Designing a minibinder against anthranilate synthase component II

The target is the TrpG subunit of anthranilate phosphoribosyltransferase / anthranilate synthase component II from Campylobacterales.

Target sequence: MILMIDNYDSFVFNIYQYILLSTNEEVKCVRNDEISVDEIKKLNPSKIILSPGPKHPKDSGVCLEILECAKNGELKMPILGVCLGHQAIALSFGASIKRLKSPKHGKTSQIKLIAPSAVLADMPGVFEVMRYHSLYVDDLPDELVASAYSMDDNIIMALEHKDLKIYGIQFHPESFFTPYGRKIIENFVNLKG

Starting binder sequence: DLNIREYRVEIQQVISEIREIYRYIRDDATPEDDVRESRNNIRMLKKRLAELQRKLAAKIAAQ

Computed backbone of the complex, before any changes:
């Protein structure tokens, strides 16, 4: 089964639907304060998705505990973080969380792929994405690799861990204005474990 | 070309995005340039919604 952690996000249902279209596995969506990491270990999901959400990634509930368990090898399945979840991944590995000078609320950017990415496989080198965020990730530690940047304000738009199966995207794949968003979710969901 | 389930998913996603953009522009603190851009985005989403609804109806009728 695939587990999605809902960070109280307005768009969580849209991501959930893309997951359902990509697999025959059961998909379970649970809020970040309604499940413990011990319960997640017992569920033993094949994949975990950390949803978008409001506020700072330090307030992402169980997401930070999940990421600590992934660091320790106690959870080994692939993890994808979207928007707030991307920021939670970065924060957990010691990256900086900074505030945009000009927040993005319903604004598109062209992003450029600068390194191989499992979740952005088979993408054009440049494509349009929708952004809904005021915080961004900077100052990546050595174990995280940025795989895409926004061309307008040079923000990290995708990252992954060098060794662990942990992936982040800052943009919203579920938006109509992100034309490859369904493919990105399919790429993650169909990663071999 | 999409099947019936896929059209229904796309329709729900477009409706959800319209609702969120309306929520944003109803906030009195929202900058006027953002309101203008958001209204343009809503127009594009409404055109897409109408197109998806027509395609879904045609797909159902062809069964």

Every structure and every effect on binding described here is predicted by computation rather than measured.

1. Versus the running best, which is the starting design, the E17L mutant is predicted to be a far weaker binder. Glu17, on the binder's first helix, hydrogen bonds to target Tyr132, Ser175 and the backbone of Phe176 while resting against Phe11, Ser175 and Phe177. The mutant cannot be placed reliably on the target. A leucine side chain makes no hydrogen bonds, which probably accounts for the loss, and Glu17 stays.

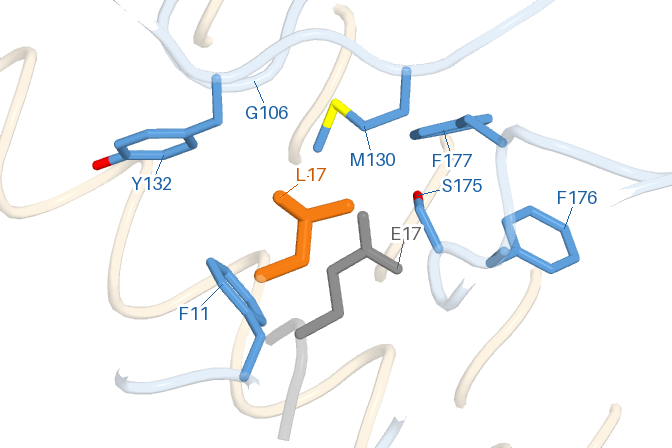
E17L near target Tyr132, Ser175 and Phe176, with the old side chain in gray, the new one in orange and target residues in blue. Here and below, any dashes link polar atoms that lie close in one sampled model; the discussion ignores those that don't recur across predictions.

2. Q13S/R48L weakens predicted binding to the target. Binder Gln13 lies against target Asn14 and Tyr18, hydrogen bonding to the Asn14 backbone and to Tyr18, while Arg48, on the binder's second helix, leans on target Phe176. The mutant has no dependable bound structure. Both replacements are shorter and may fail to reach these partners, but their effects cannot be separated. Neither is kept.

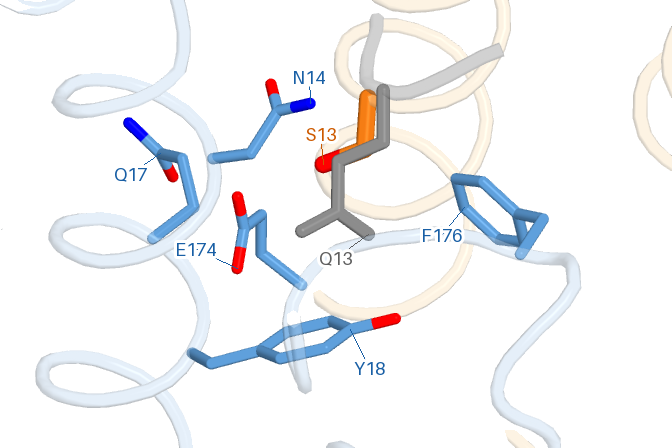
Q13S with target Asn14, Gln17 and Tyr18.

3. As a result of E20D, modelled affinity toward the target drops. Binder Glu20 hydrogen bonds to target Ser10 and touches both Ser10 and Phe11. Aspartate keeps the charge but is one methylene shorter, so reach may be what matters, although the mutant's placement is too uncertain to show this. Glu20 remains.

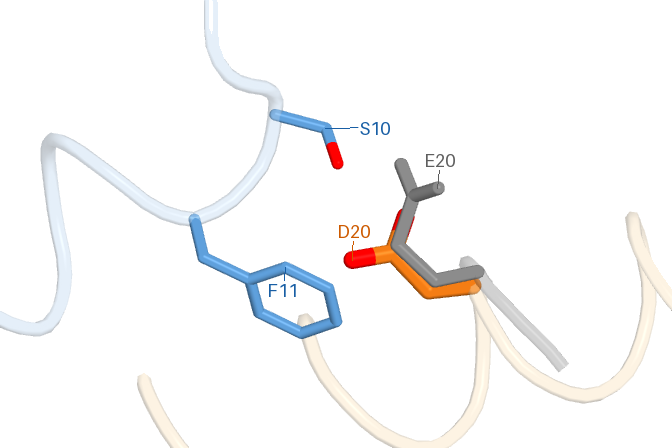
E20D beside target Ser10 and Phe11.

4. For M44L, the computed change in binding is essentially none. Met44, on the binder's second helix, sits against target Phe177, and leucine does the same. The aromatic ring seems about equally well served by either nonpolar neighbour, and the running best keeps Met44.

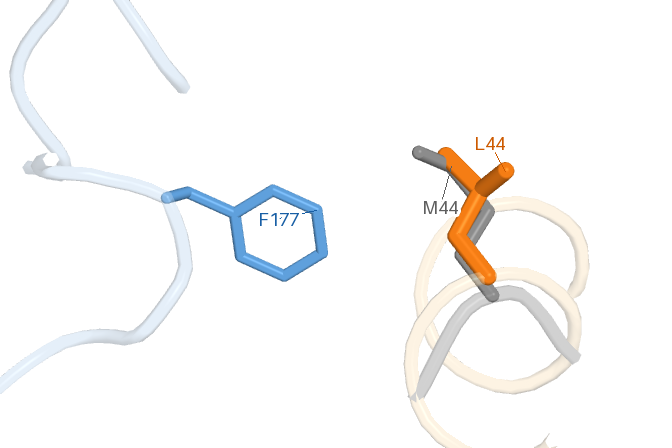
M44L beside target Phe177.

5. Set against the running best, the S16N mutant is about equal in predicted binding. Binder Ser16 only grazes target Phe11 and Asn14, whereas the longer asparagine forms a hydrogen bond to Asn14. An added hydrogen bond need not pay, perhaps because both groups must give up bonds to water to form it. The change is not carried forward.

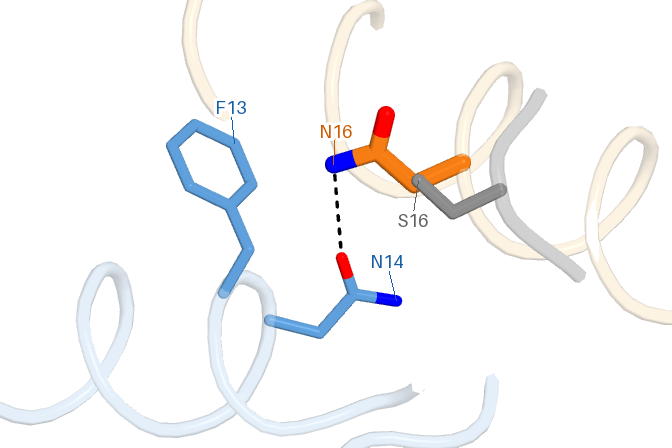
S16N with target Phe13 and Asn14.

6. The binder with E17V is a far weaker predicted hit than the running best, and no trustworthy complex emerges for it. Valine is short and nonpolar, so it cannot replace the hydrogen bonds from binder Glu17 to target Tyr132, Ser175 and the Phe176 backbone. Together with E17L, this suggests that the site needs a polar partner despite the phenylalanines around it. Glu17 is retained.

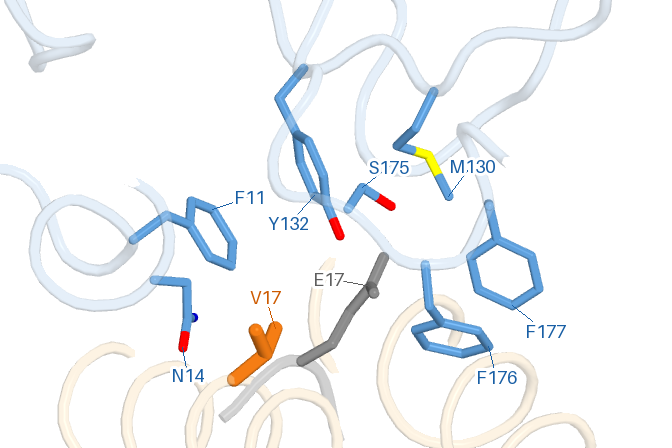
E17V among target Phe11, Tyr132, Ser175 and Phe176.

7. Versus the running best, the E20D/N41Y mutant is expected to bind far more weakly. Binder Asn41 hydrogen bonds to the backbone of target Gly106 and lies against Phe177, while binder Glu20 engages target Ser10 and Phe11. The mutant's own contacts cannot be assigned with confidence. Since E20D alone costs less, N41Y probably adds to the damage, plausibly because a bulky ring cannot fit where a small amide meets the target backbone. Both changes are dropped.

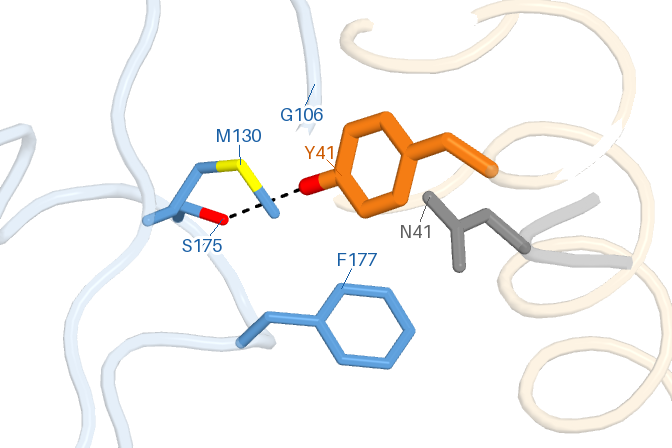
N41Y with target Gly106, Met130, Ser175 and Phe177.

8. E17P weakens computed binding to the target and leaves the binder's position uncertain. Proline lacks the carboxylate that bonds to target Tyr132, Ser175 and Phe176, and it also tends to disturb a helix. The penalty is nevertheless smaller than for leucine or valine, a difference the contacts do not explain. The running best is unchanged.

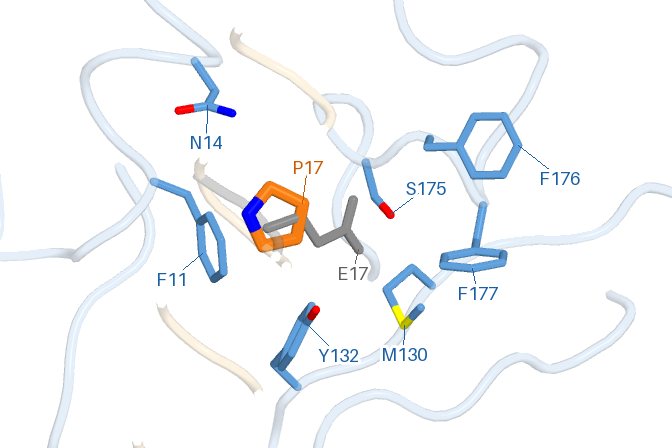
E17P near target Tyr132, Ser175, Phe176 and Phe177.

9. As a result of E37K, predicted affinity falls. Glu37, on the binder's second helix, forms a salt bridge with target Lys107. The new lysine still touches Lys107 but puts one positive charge beside another. Trading attraction for repulsion is the likely cause, and a hydrogen bond that appears between binder Ser16 and target Asn14 does not make up for it. The change is discarded.

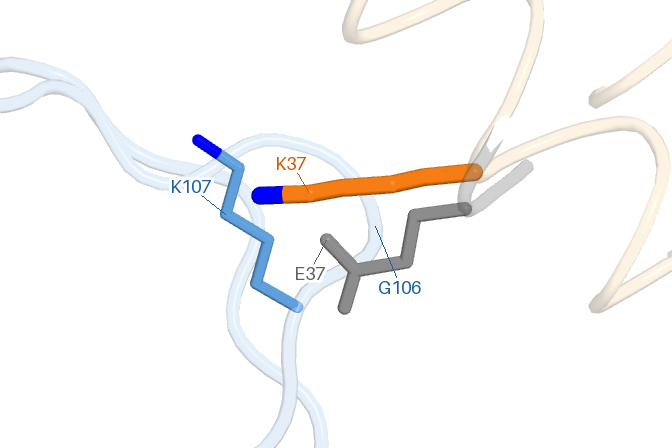
E37K beside target Gly106 and Lys107.

10. For R5M, the computed change in binding is a decrease. Arg5, near the start of the binder's first helix, only brushes target Leu20 and Leu21, and methionine holds no consistent contact with the target. So small a difference in contacts does not readily explain the result. Arg5 stays.

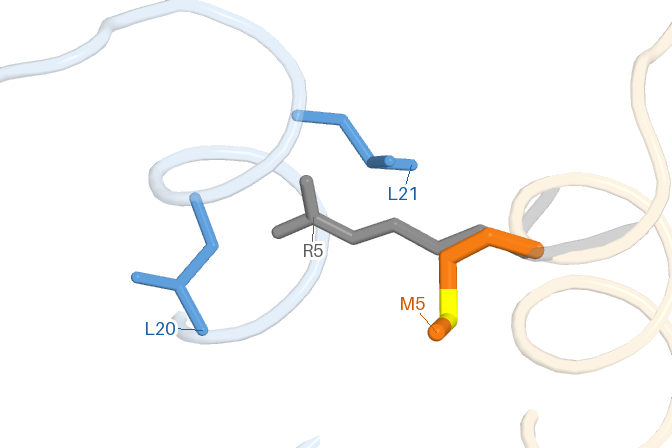
R5M with target Leu20 and Leu21.

11. Set against the running best, the Q13I mutant shows superior predicted binding. Binder Ile13 lies against target Asn14 and Tyr18 as glutamine does, but gives up the hydrogen bonds to them. Those bonds are apparently dispensable, and a compact nonpolar side chain may cover the tyrosine ring at a lower cost in shedding water. Q13I is carried forward into the running best.

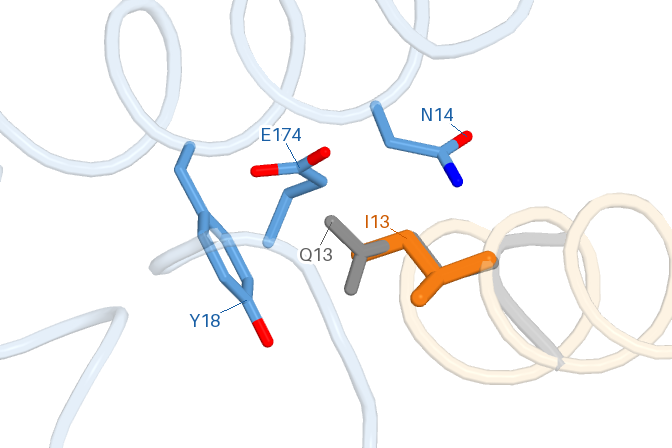
Q13I with target Asn14, Tyr18 and Glu174.

12. The binder with I21F is a far stronger predicted hit than the running best. Binder Ile21 makes only glancing contact with target Tyr132, whereas phenylalanine settles against target Gly106. Glycine has no side chain, so it leaves backbone exposed that a flat ring can cover, and the larger residue probably fills space that isoleucine leaves open. Elsewhere, binder Val14 now meets target Phe176, and binder Glu20 gains a hydrogen bond to target His105. The running best becomes Q13I/I21F.

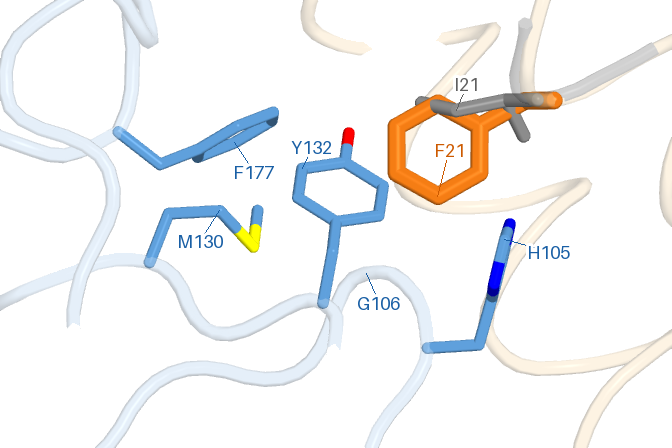
I21F among target His105, Gly106, Tyr132 and Phe177.

13. Versus the running best, the I13V/E17M mutant is predicted to be the weaker binder. Binder Val13 still touches target Asn14 and Tyr18. Binder Met17 lies along target Ser175, Phe176 and Phe177 but makes none of glutamate's hydrogen bonds. Binder Glu10 gains contact with target Tyr18, while the binder's Val14 and Glu20 lose the contacts that arrived with I21F. Earlier results make position 17 the natural suspect, but neither change is tested alone, and neither is kept.

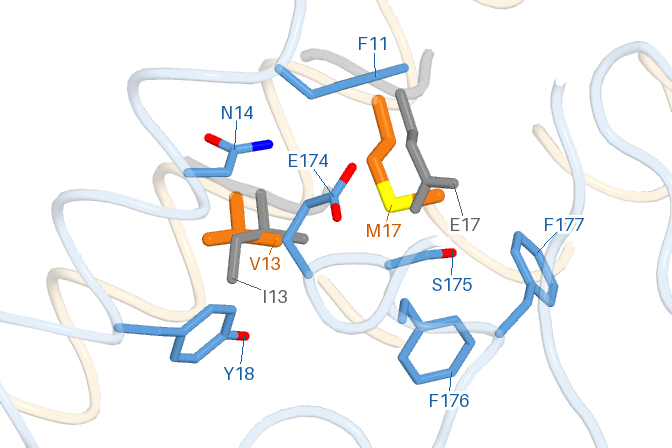
I13V/E17M with target Asn14, Tyr18, Ser175, Phe176 and Phe177.

14. E17H/Y24H greatly weakens modelled binding to the target. Binder His17 stays against target Phe11 and Ser175 and bonds to the backbone of Glu174, but the hydrogen bonds to Tyr132, Ser175 and Phe176 are gone. Binder His24 rests on target His105 as Tyr24 does. Binder Glu20 loses its bond to target His105 and touches Tyr132, and binder Phe21 reaches target Phe177. Polarity alone may not be enough at position 17, though Y24H could share the blame. The pair is set aside.

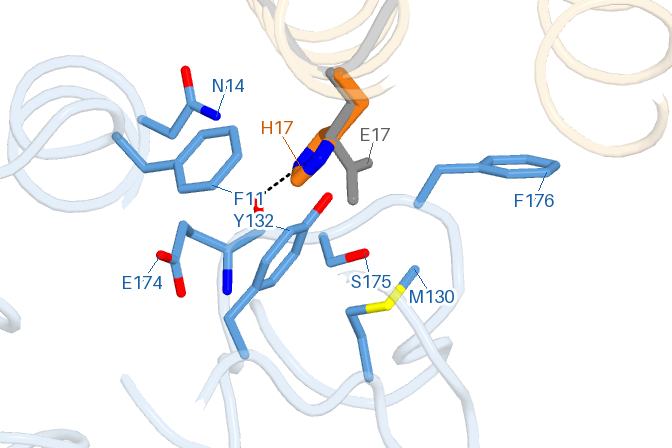
E17H near target Phe11, Tyr132, Glu174 and Ser175.

15. As a result of I13L, predicted affinity is neither appreciably gained nor lost. Binder Leu13 covers target Asn14 and Tyr18 much as isoleucine does. Binder Glu17 picks up contact with target Phe177, while binder Val14 loses touch with target Phe176. These branched side chains of equal size appear interchangeable here, and the running best keeps Ile13.

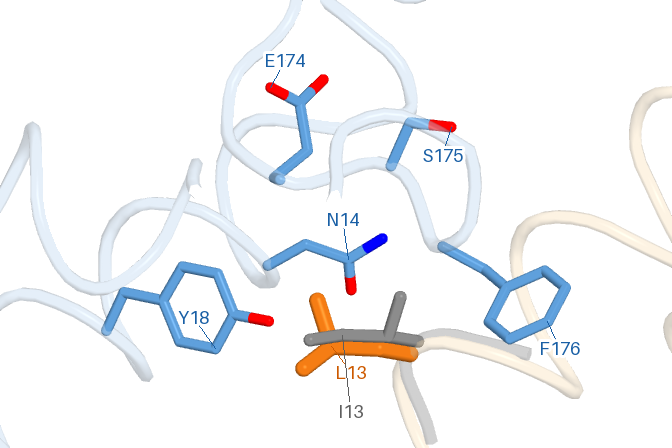
I13L with target Asn14, Tyr18 and Phe176.

16. For F21Q, the predicted change in binding is a decrease. Binder Gln21 forms a hydrogen bond to target Tyr132, but the ring's contact with target Gly106 disappears. Since phenylalanine outperforms both isoleucine and glutamine, a broad, flat surface seems to be worth more here than a smaller nonpolar group or an extra hydrogen bond. Phe21 is retained.

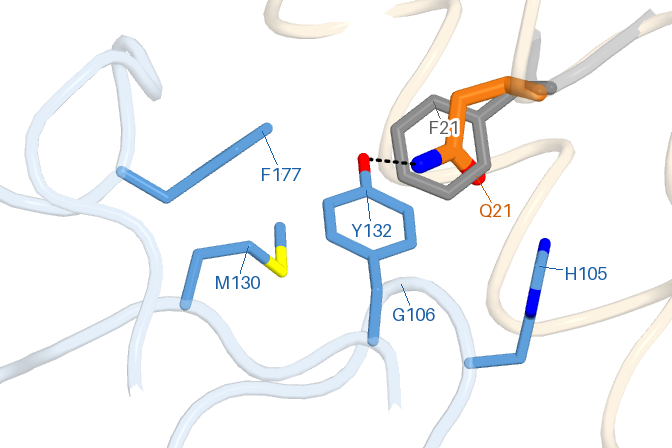
F21Q among target His105, Gly106 and Tyr132.

17. Set against the running best, the E37D/M44I mutant is superior in computed binding. Binder Asp37 preserves the salt bridge to target Lys107, and binder Ile44 preserves the contact with target Phe177, so the list of partners does not explain the gain. Both new side chains are shorter and less flexible, and may sacrifice less freedom on binding. However, M44L is neutral in the starting design, and neither of the present changes is isolated, so the credit belongs to the pair. Both join the running best.

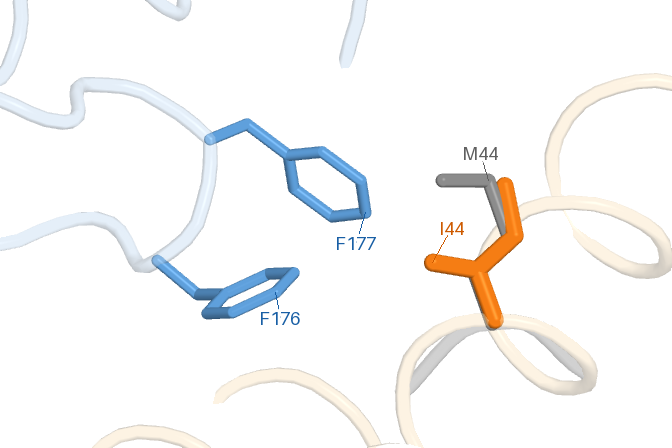
M44I beside target Phe176 and Phe177.

18. The binder with I13M is a weaker predicted hit than the running best. Binder Met13 still meets target Asn14 and Tyr18, but packing is lost nearer the start of the helix: binder Arg5 with target Leu21, binder Glu6 with target Arg182, and binder Val9 with target Tyr18. The long, unbranched methionine may seat this end of the helix less well than isoleucine or leucine. Ile13 stays.

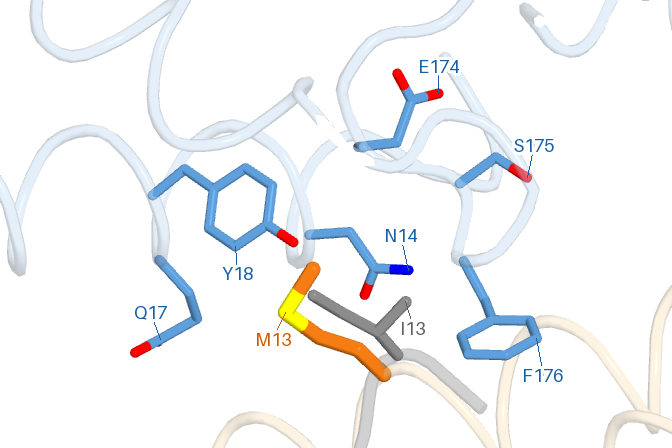
I13M with target Asn14, Gln17 and Tyr18.

The best design overall is mutant 17, which carries Q13I/I21F/E37D/M44I. It is predicted to bind far better than the starting design, and its interface is modelled with confidence.

Final binder sequence: DLNIREYRVEIQIVISEIREFYRYIRDDATPEDDVRDSRNNIRILKKRLAELQRKLAAKIAAQ

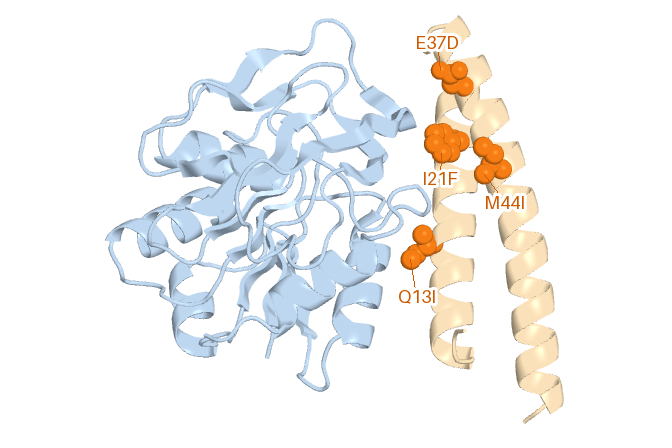
The whole final complex, with the target in pale blue, the binder in pale orange and the side chains that differ from the start as orange spheres.

The predictions favor a binder that offers this target a precise polar anchor flanked by well-fitted nonpolar side chains. On the first helix, the anchor is Glu17, which hydrogen bonds to target Tyr132, Ser175 and the Phe176 backbone. To one side, binder position 13 does best with isoleucine or leucine against target Asn14 and Tyr18. To the other, position 21 does best with phenylalanine over target Gly106. Glutamate is preferred to aspartate at binder position 20, near target Phe11 and His105, and arginine to methionine at position 5, near target Leu21.

On the second helix, the favored design presents the acidic Asp34 and Asp37 to target Lys107, and the small amide of Asn41 to the backbone of target Gly106. Binder Ile44, Leu45 and Arg48 cover the aromatic patch formed by target Phe176 and Phe177, with the binder's Asp37 and Ile44 supported only as a pair.

Above all, the predictions argue against replacing binder Glu17, since every mutant lacking it fares worse. They also disfavor a positive charge at position 37, methionine at 13, glutamine at 21 and probably a bulky ring at 41. Away from the anchor, they give little reason to trade a good nonpolar fit for an extra hydrogen bond.